Client: The target is a PIN domain-containing protein from a Flavobacteriales bacterium: MMRVLVDSDVVIAAMAGNEDQSASSTVVMNALSAGAFTGLTTPILLANIMYILGNKWRVSRKYQDRPRVARAMNSLLPMFTLLPVNMADFYASLASEFADLEDAVQHSAAVHAGNVDAILTCNVKDYRTASLP

The starting nanobody is: QVQLVESGGGLVQAGGSLRLSCAASESIFRSLNMGWFRQAPGPEREFVATIRSSDGSTYYRNSVKGRFTISRDNAKNTVYLQMNNMKPEDTAVYYCAAFVELVVGRGYLPLYWGQGTQVTVSS

How does it sit?

Consultant: All structures and outcomes here are computed, not measured. Numbering is sequential along each chain, not an antibody scheme. In the binder's CDR1 loop, Ser31 and Leu32 meet target Val27 on a helix. CDR3 supplies the rest: Leu102, Val103 and Val104 lie along the target's C-terminal stretch, while Leu109, Leu111 and Tyr112 cover a hydrophobic patch around target Ala31 and Phe37.

Client: Binder Leu111 touches target Val28, Ala31 and Phe37. Does Leu111 to Val compromise recognition?

Consultant: Yes, predicted recognition suffers, so the start remains the running best. Binder Leu102 gains target Leu120, but valine loses target Val28, probably for lack of reach.

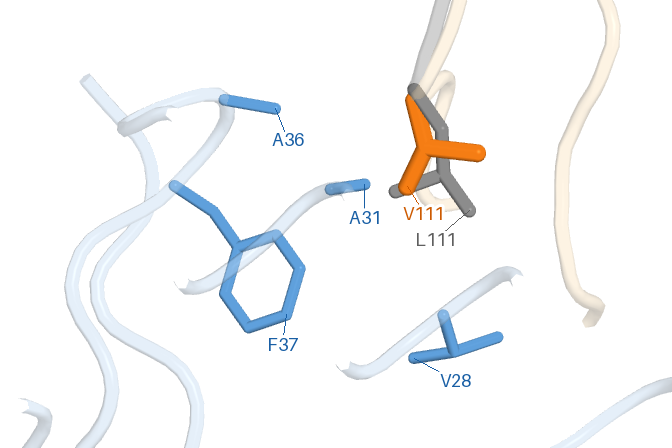
Leu111 to Val, old side chain gray and new orange, with target Val28, Ala31 and Phe37 in blue. In every panel, a dashed line is a polar contact in that particular model; a bond that most other predictions lack is treated as absent in the text.

Client: Binder Leu109 rests against target Met2, Val4 and Phe37. What would you expect from Leu109 to Phe?

Consultant: Expect much weaker binding. No reliable pose emerges; the ring may fit poorly there.

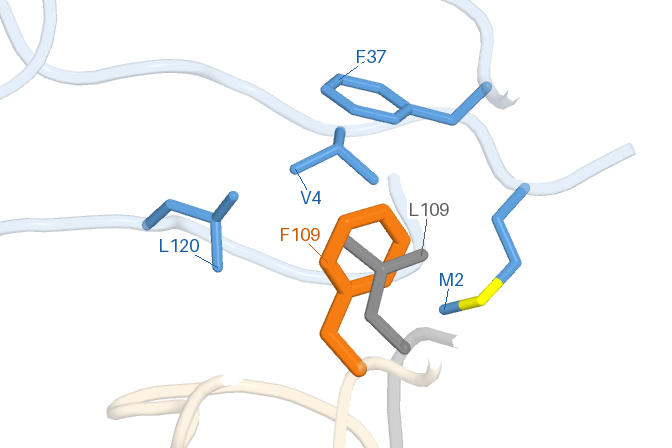
Leu109 to Phe beside target Met2, Val4 and Phe37.

Client: Binder Ser31 meets target Ser24 and Val27. Will Ser31 to Pro strengthen engagement?

Consultant: No, predicted binding is about the same, and serine stays. Proline trades target Ser24 for Ala23 while some CDR3 contacts lapse, suggesting some tolerance here.

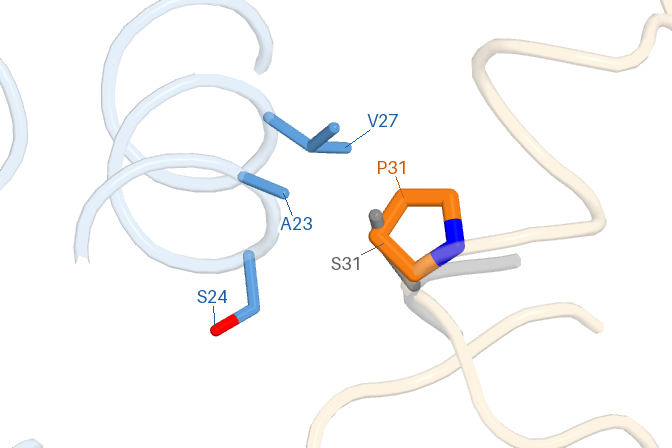
Ser31 to Pro beside target Ala23, Ser24 and Val27.

Client: Binder Phe99 makes no lasting target contact. What happens with Phe99 to Leu?

Consultant: Predicted binding goes up, and the change is kept. Leucine makes no lasting contact either, but binder Tyr112 gains hydrogen bonds to the backbone of target Val27 and Ala31, while binder Val103 loses target Thr121 and Tyr127. Perhaps the loop settles differently.

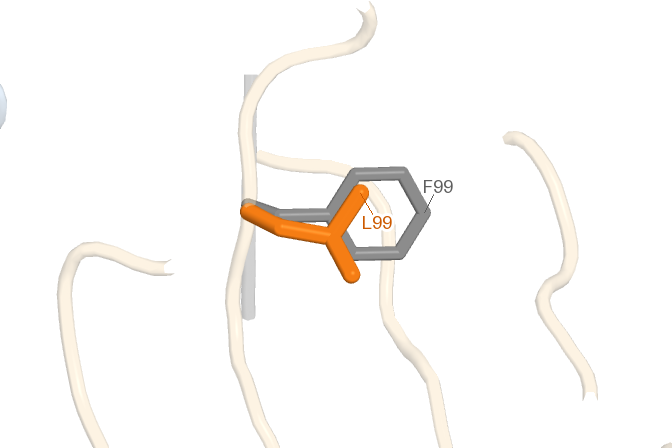
Phe99 to Leu, with no target residue close enough to draw.

Client: Binder Ser27 grazes target Val27, Leu109 covers its patch, now including target Leu120, and Tyr112 makes those hydrogen bonds. Do Ser27 to Asp, Leu109 to Ala and Tyr112 to Phe compromise recognition?

Consultant: Yes, severely in the prediction, with no dependable pose. Losing leucine's bulk or tyrosine's hydroxyl could contribute.

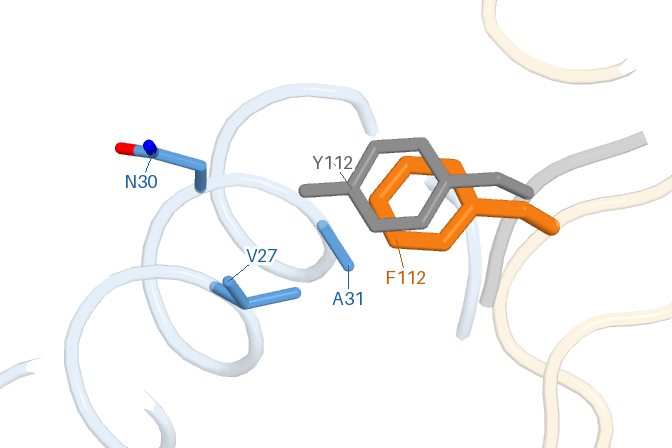
Tyr112 to Phe beside target Val27, Asn30 and Ala31.

Client: Binder Val103 touches target Val124. What would you expect from Val103 to Leu with Leu109 to Pro and Tyr112 to Phe?

Consultant: Expect far weaker binding. Placement becomes uncertain; proline may distort the loop, though its effect is not isolated.

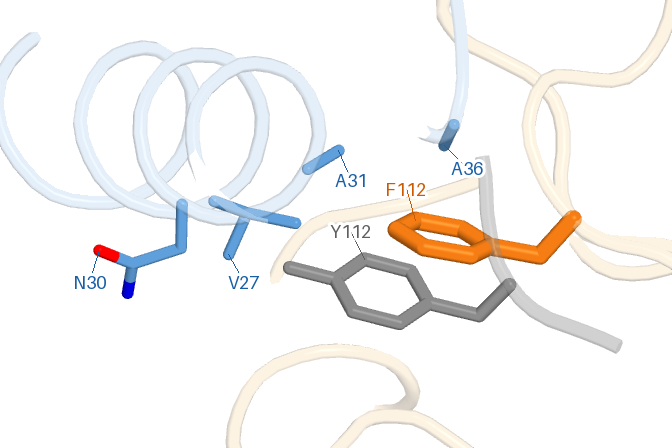
Tyr112 to Phe near target Val27, Ala31 and Ala36.

Client: Binder Val104 forms a backbone hydrogen bond with target Ile119 and touches Tyr127, Ala130 and Leu132; binder Gly105 skims target Asp117. Will Val104 to Leu, Gly105 to Asp and Leu109 to Val strengthen engagement?

Consultant: No, modelled engagement is far weaker, without a trustworthy pose. The new aspartate might repel target Asp117, or either hydrophobic replacement might fit badly.

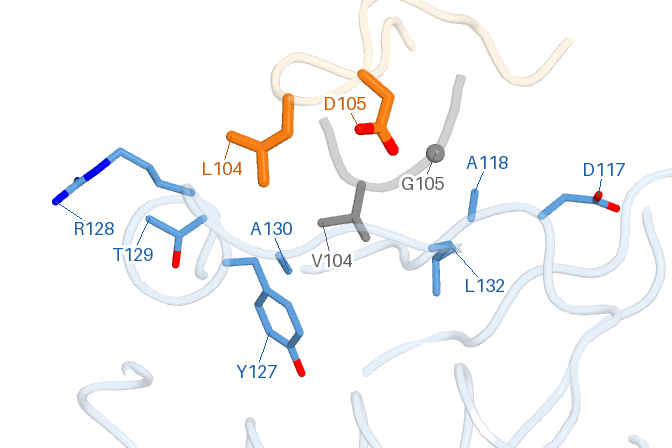
Val104 to Leu and Gly105 to Asp, overlaid on the earlier pose, near target Asp117, Tyr127 and Leu132.

Client: Binder Pro110 brushes target Ala36, while Leu111 and Tyr112 lie against the target helix. What happens with Pro110 to Phe, Leu111 to Met and Tyr112 to Lys?

Consultant: Predicted binding falls sharply, leaving no clear pose. Loop shape and hydrophobic packing may both suffer.

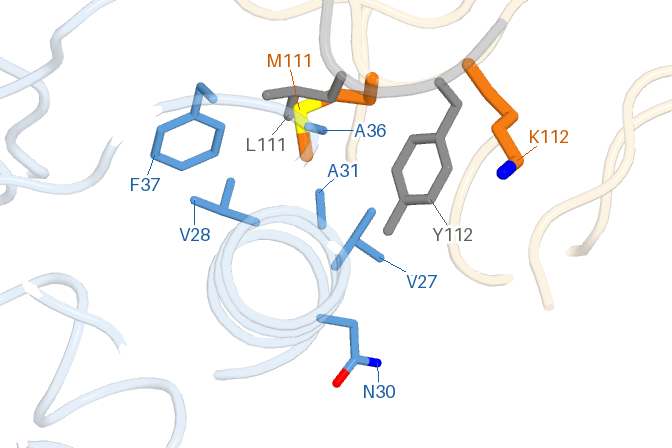
Leu111 to Met and Tyr112 to Lys beside target Val28, Ala31 and Phe37.

Client: Binder Ser31 and Leu32 touch target Val27, and Val104 still pairs with target Ile119. Do Ser31 to Val, Leu32 to Val and Val104 to Ser compromise recognition?

Consultant: No, predicted recognition improves, and all three carry forward. Val31 spans target Ala23, Ser24 and Val27, and binder Ile28 joins Val32 against that valine. Ser104 has no lasting contact, and binder Tyr112 lets go of target Val27. Better CDR1 packing may outweigh those losses, but no single change earns the credit.

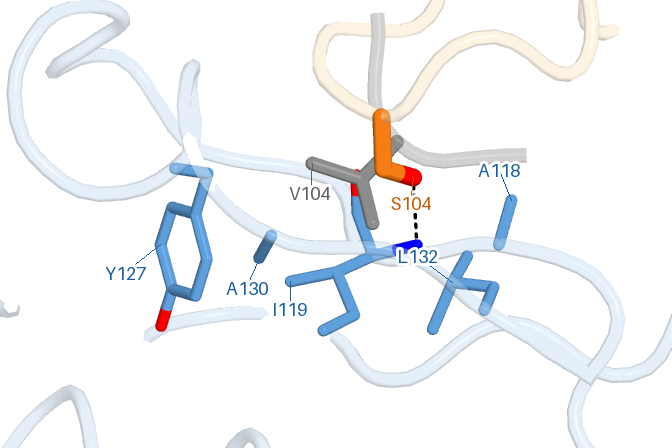
Val104 to Ser beside target Ile119, Tyr127 and Leu132.

Client: Binder Val32 touches target Val27. What would you expect from Val32 to Ile?

Consultant: Expect weaker binding. Isoleucine keeps that contact, but binder Val31 loses it and Val103 loses target Thr121. The extra carbon may nudge its neighbour aside.

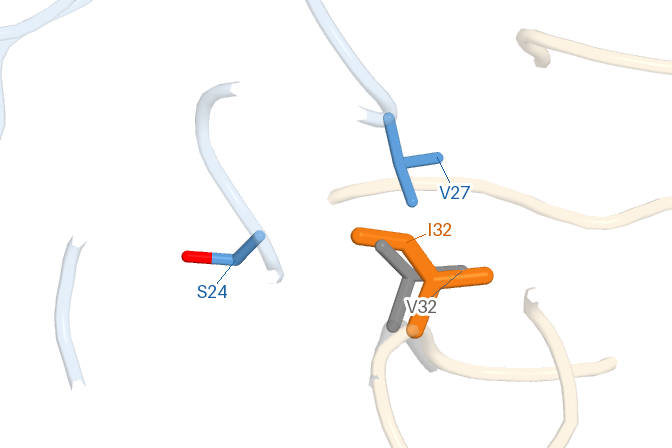
Val32 to Ile beside target Ser24 and Val27.

Client: Binder Val100 just reaches target Val28 and Leu120. Will Val100 to Met strengthen engagement?

Consultant: No, predicted engagement weakens. Methionine settles against target Val28, but binder Val103 loses target Thr121, possibly because the longer side chain shifts the loop.

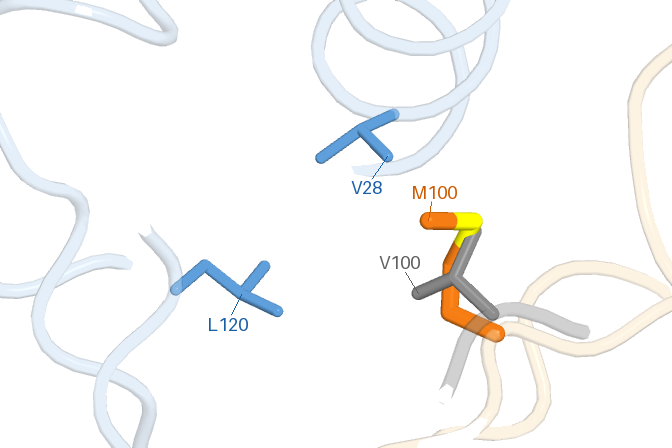
Val100 to Met beside target Val28 and Leu120.

Client: Binder Ile28 leans on target Val27. What happens with Ile28 to Trp?

Consultant: Computed binding drops steeply. Tryptophan keeps the contact while binder Val31 loses it. Crowding is plausible, but the contacts hardly explain so large a drop.

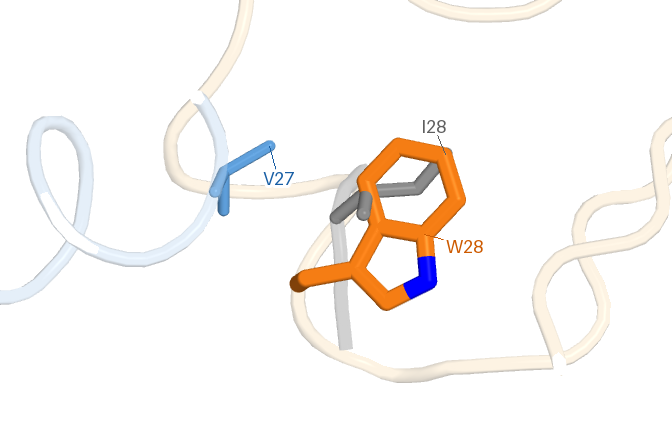
Ile28 to Trp beside target Val27.

Client: Binder Arg106 has no regular partner, while Leu111 and Tyr112 share target Ala31. Do Arg106 to Leu, Leu111 to Ala and Tyr112 to Asp compromise recognition?

Consultant: Yes, predicted recognition is badly compromised and the pose uncertain. Less bulk and an added charge probably suit this nonpolar patch poorly.

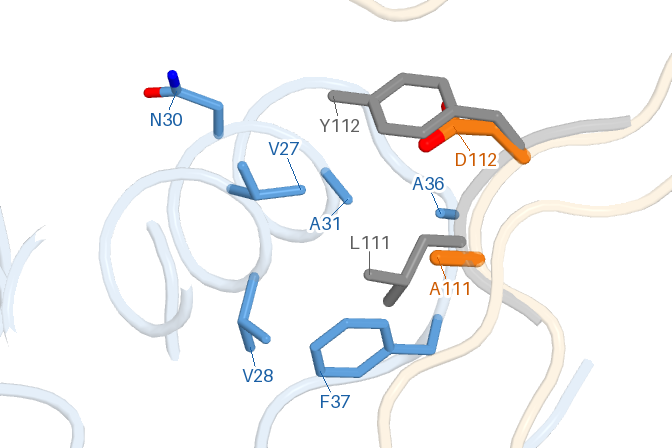
Leu111 to Ala and Tyr112 to Asp, overlaid on the earlier pose, near target Val28, Ala31 and Phe37.

Client: Binder Ser27 still grazes target Val27. What would you expect from Ser27 to Asn with Leu111 to Lys and Tyr112 to Arg?

Consultant: Expect much weaker binding, with no reliable placement. Positive charge seems no more welcome on that patch.

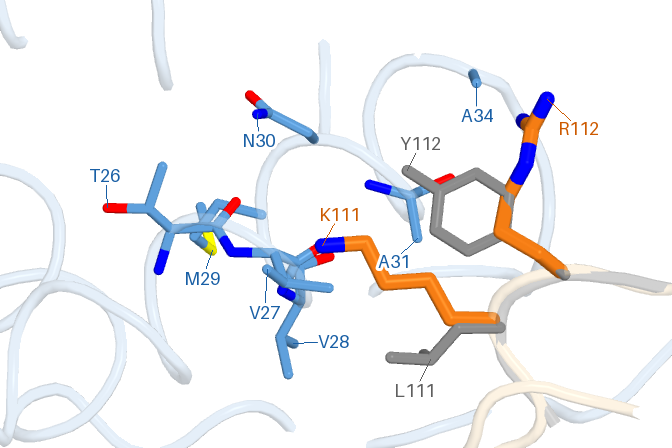
Leu111 to Lys and Tyr112 to Arg, overlaid on the earlier pose, near target Val27, Val28 and Ala31.

Client: Binder Val31 spans target Ala23, Ser24 and Val27, binder Val100 skims target Val28, and Ser104 lacks a partner. Will Val31 to Thr, Val100 to Ala and Ser104 to Ala strengthen engagement?

Consultant: Yes, predicted engagement is stronger, making this the running best. Ala104 restores the backbone hydrogen bond with target Ile119 and touches Tyr127. Binder Glu101 hydrogen-bonds to target Ser24, and Leu102 gains target Val10 and Gln21. Some contacts fade, with Thr31 keeping only target Ala23. Small side chains may let CDR3 seat better, though the trial cannot separate the changes.

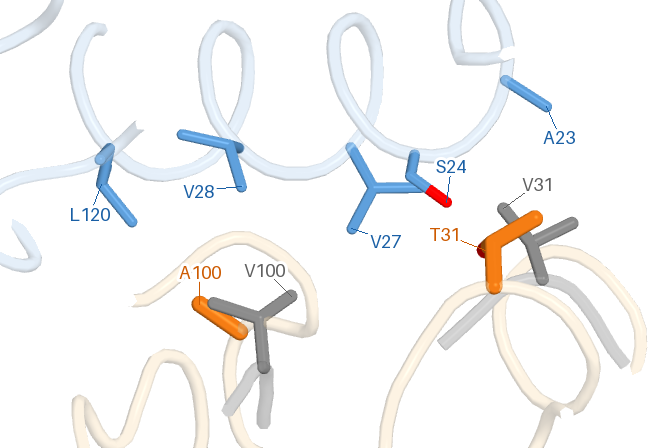
Val31 to Thr and Val100 to Ala beside target Ala23, Val28 and Leu120.

Client: Binder Leu102 nestles among target Val10, Gln21, Ser24, Ser25 and Cys122; binder Leu109 and Tyr112 remain on their patch. What happens with Leu102 to Trp, Leu109 to Ala and Tyr112 to His?

Consultant: Predicted binding plunges, and no convincing pose remains. Tryptophan may overfill one site while alanine underfills another.

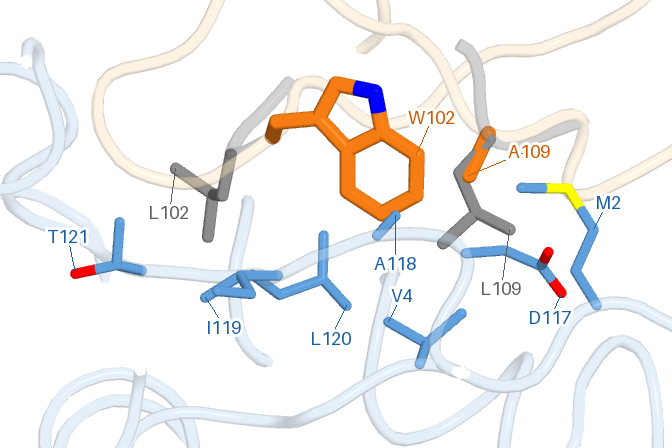
Leu102 to Trp and Leu109 to Ala, overlaid on the earlier pose, near target Met2, Val4 and Leu120.

Client: Binder Val32 now only brushes target Val27, Val103 skims target Val124, and Tyr112 touches target Ala31. Do Val32 to Phe, Val103 to Arg and Tyr112 to Asp compromise recognition?

Consultant: Yes, computed recognition is far poorer, with the pose unresolved. Added bulk and charges beside nonpolar residues are possible causes.

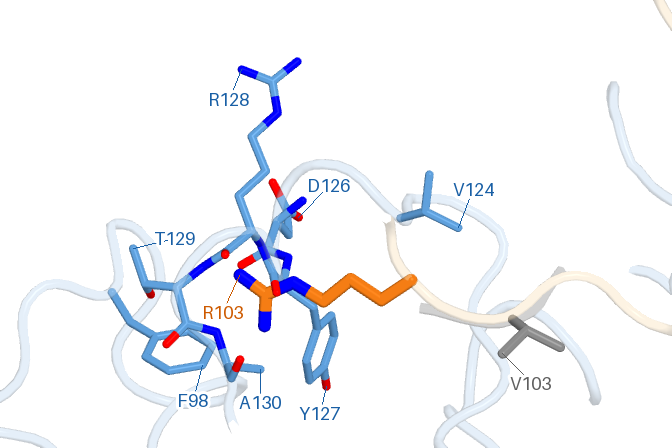
Val103 to Arg, overlaid on the earlier pose, near target Val124, Asp126 and Tyr127.

Client: Binder Glu101 bonds to target Ser24, while Ala100 and Val103 lightly touch target Leu120. What would you expect from Ala100 to Arg, Glu101 to Asp and Val103 to Lys?

Consultant: Expect far weaker binding, again without a dependable pose. The long charged side chains may be costly to bury, and aspartate may fall short of target Ser24.

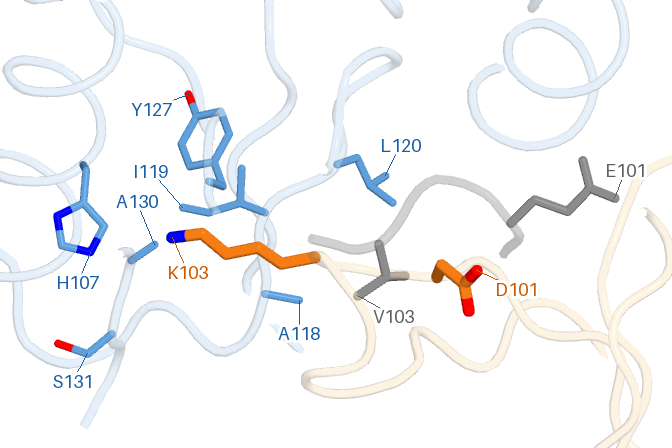
Val103 to Lys and Glu101 to Asp, overlaid on the earlier pose, near target Ile119, Leu120 and Tyr127.

Client: Which design is best overall?

Consultant: The one carrying Ser31 to Thr, Leu32 to Val, Phe99 to Leu, Val100 to Ala and Val104 to Ala. It has a confidently modelled interface and is predicted to bind far better than the start: QVQLVESGGGLVQAGGSLRLSCAASESIFRTVNMGWFRQAPGPEREFVATIRSSDGSTYYRNSVKGRFTISRDNAKNTVYLQMNNMKPEDTAVYYCAALAELVAGRGYLPLYWGQGTQVTVSS

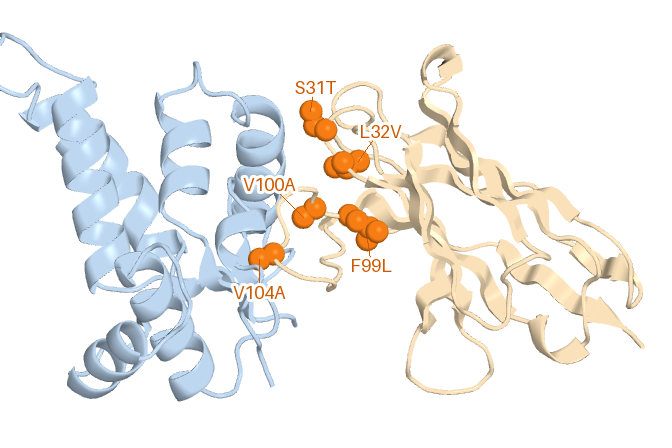
The final complex, target pale blue and binder pale orange, with side chains that differ from the start as orange spheres.

Client: What does this target want from a binder?

Consultant: The predictions favor a mostly hydrophobic CDR3, with Leu102 near target Val10 and Cys122, Leu109 on target Met2, Val4, Phe37 and Leu120, and Leu111 on target Val28, Ala31 and Phe37. Binder Tyr112 looks worth keeping, although it is never changed alone. Hydrogen bonds complete the fit, from the backbones of binder Leu102 and Ala104 to target Thr121 and Ile119, and from binder Glu101 to target Ser24.

They also favor leucine at binder position 99, modest side chains at 28, 31 and 32 and, judging from combined changes, alanine at 100 and 104. They argue against aromatic bulk at 28 or 109, methionine at 100, shortening Leu109 or Leu111 and, less certainly, charges at 100, 103, 111 or 112.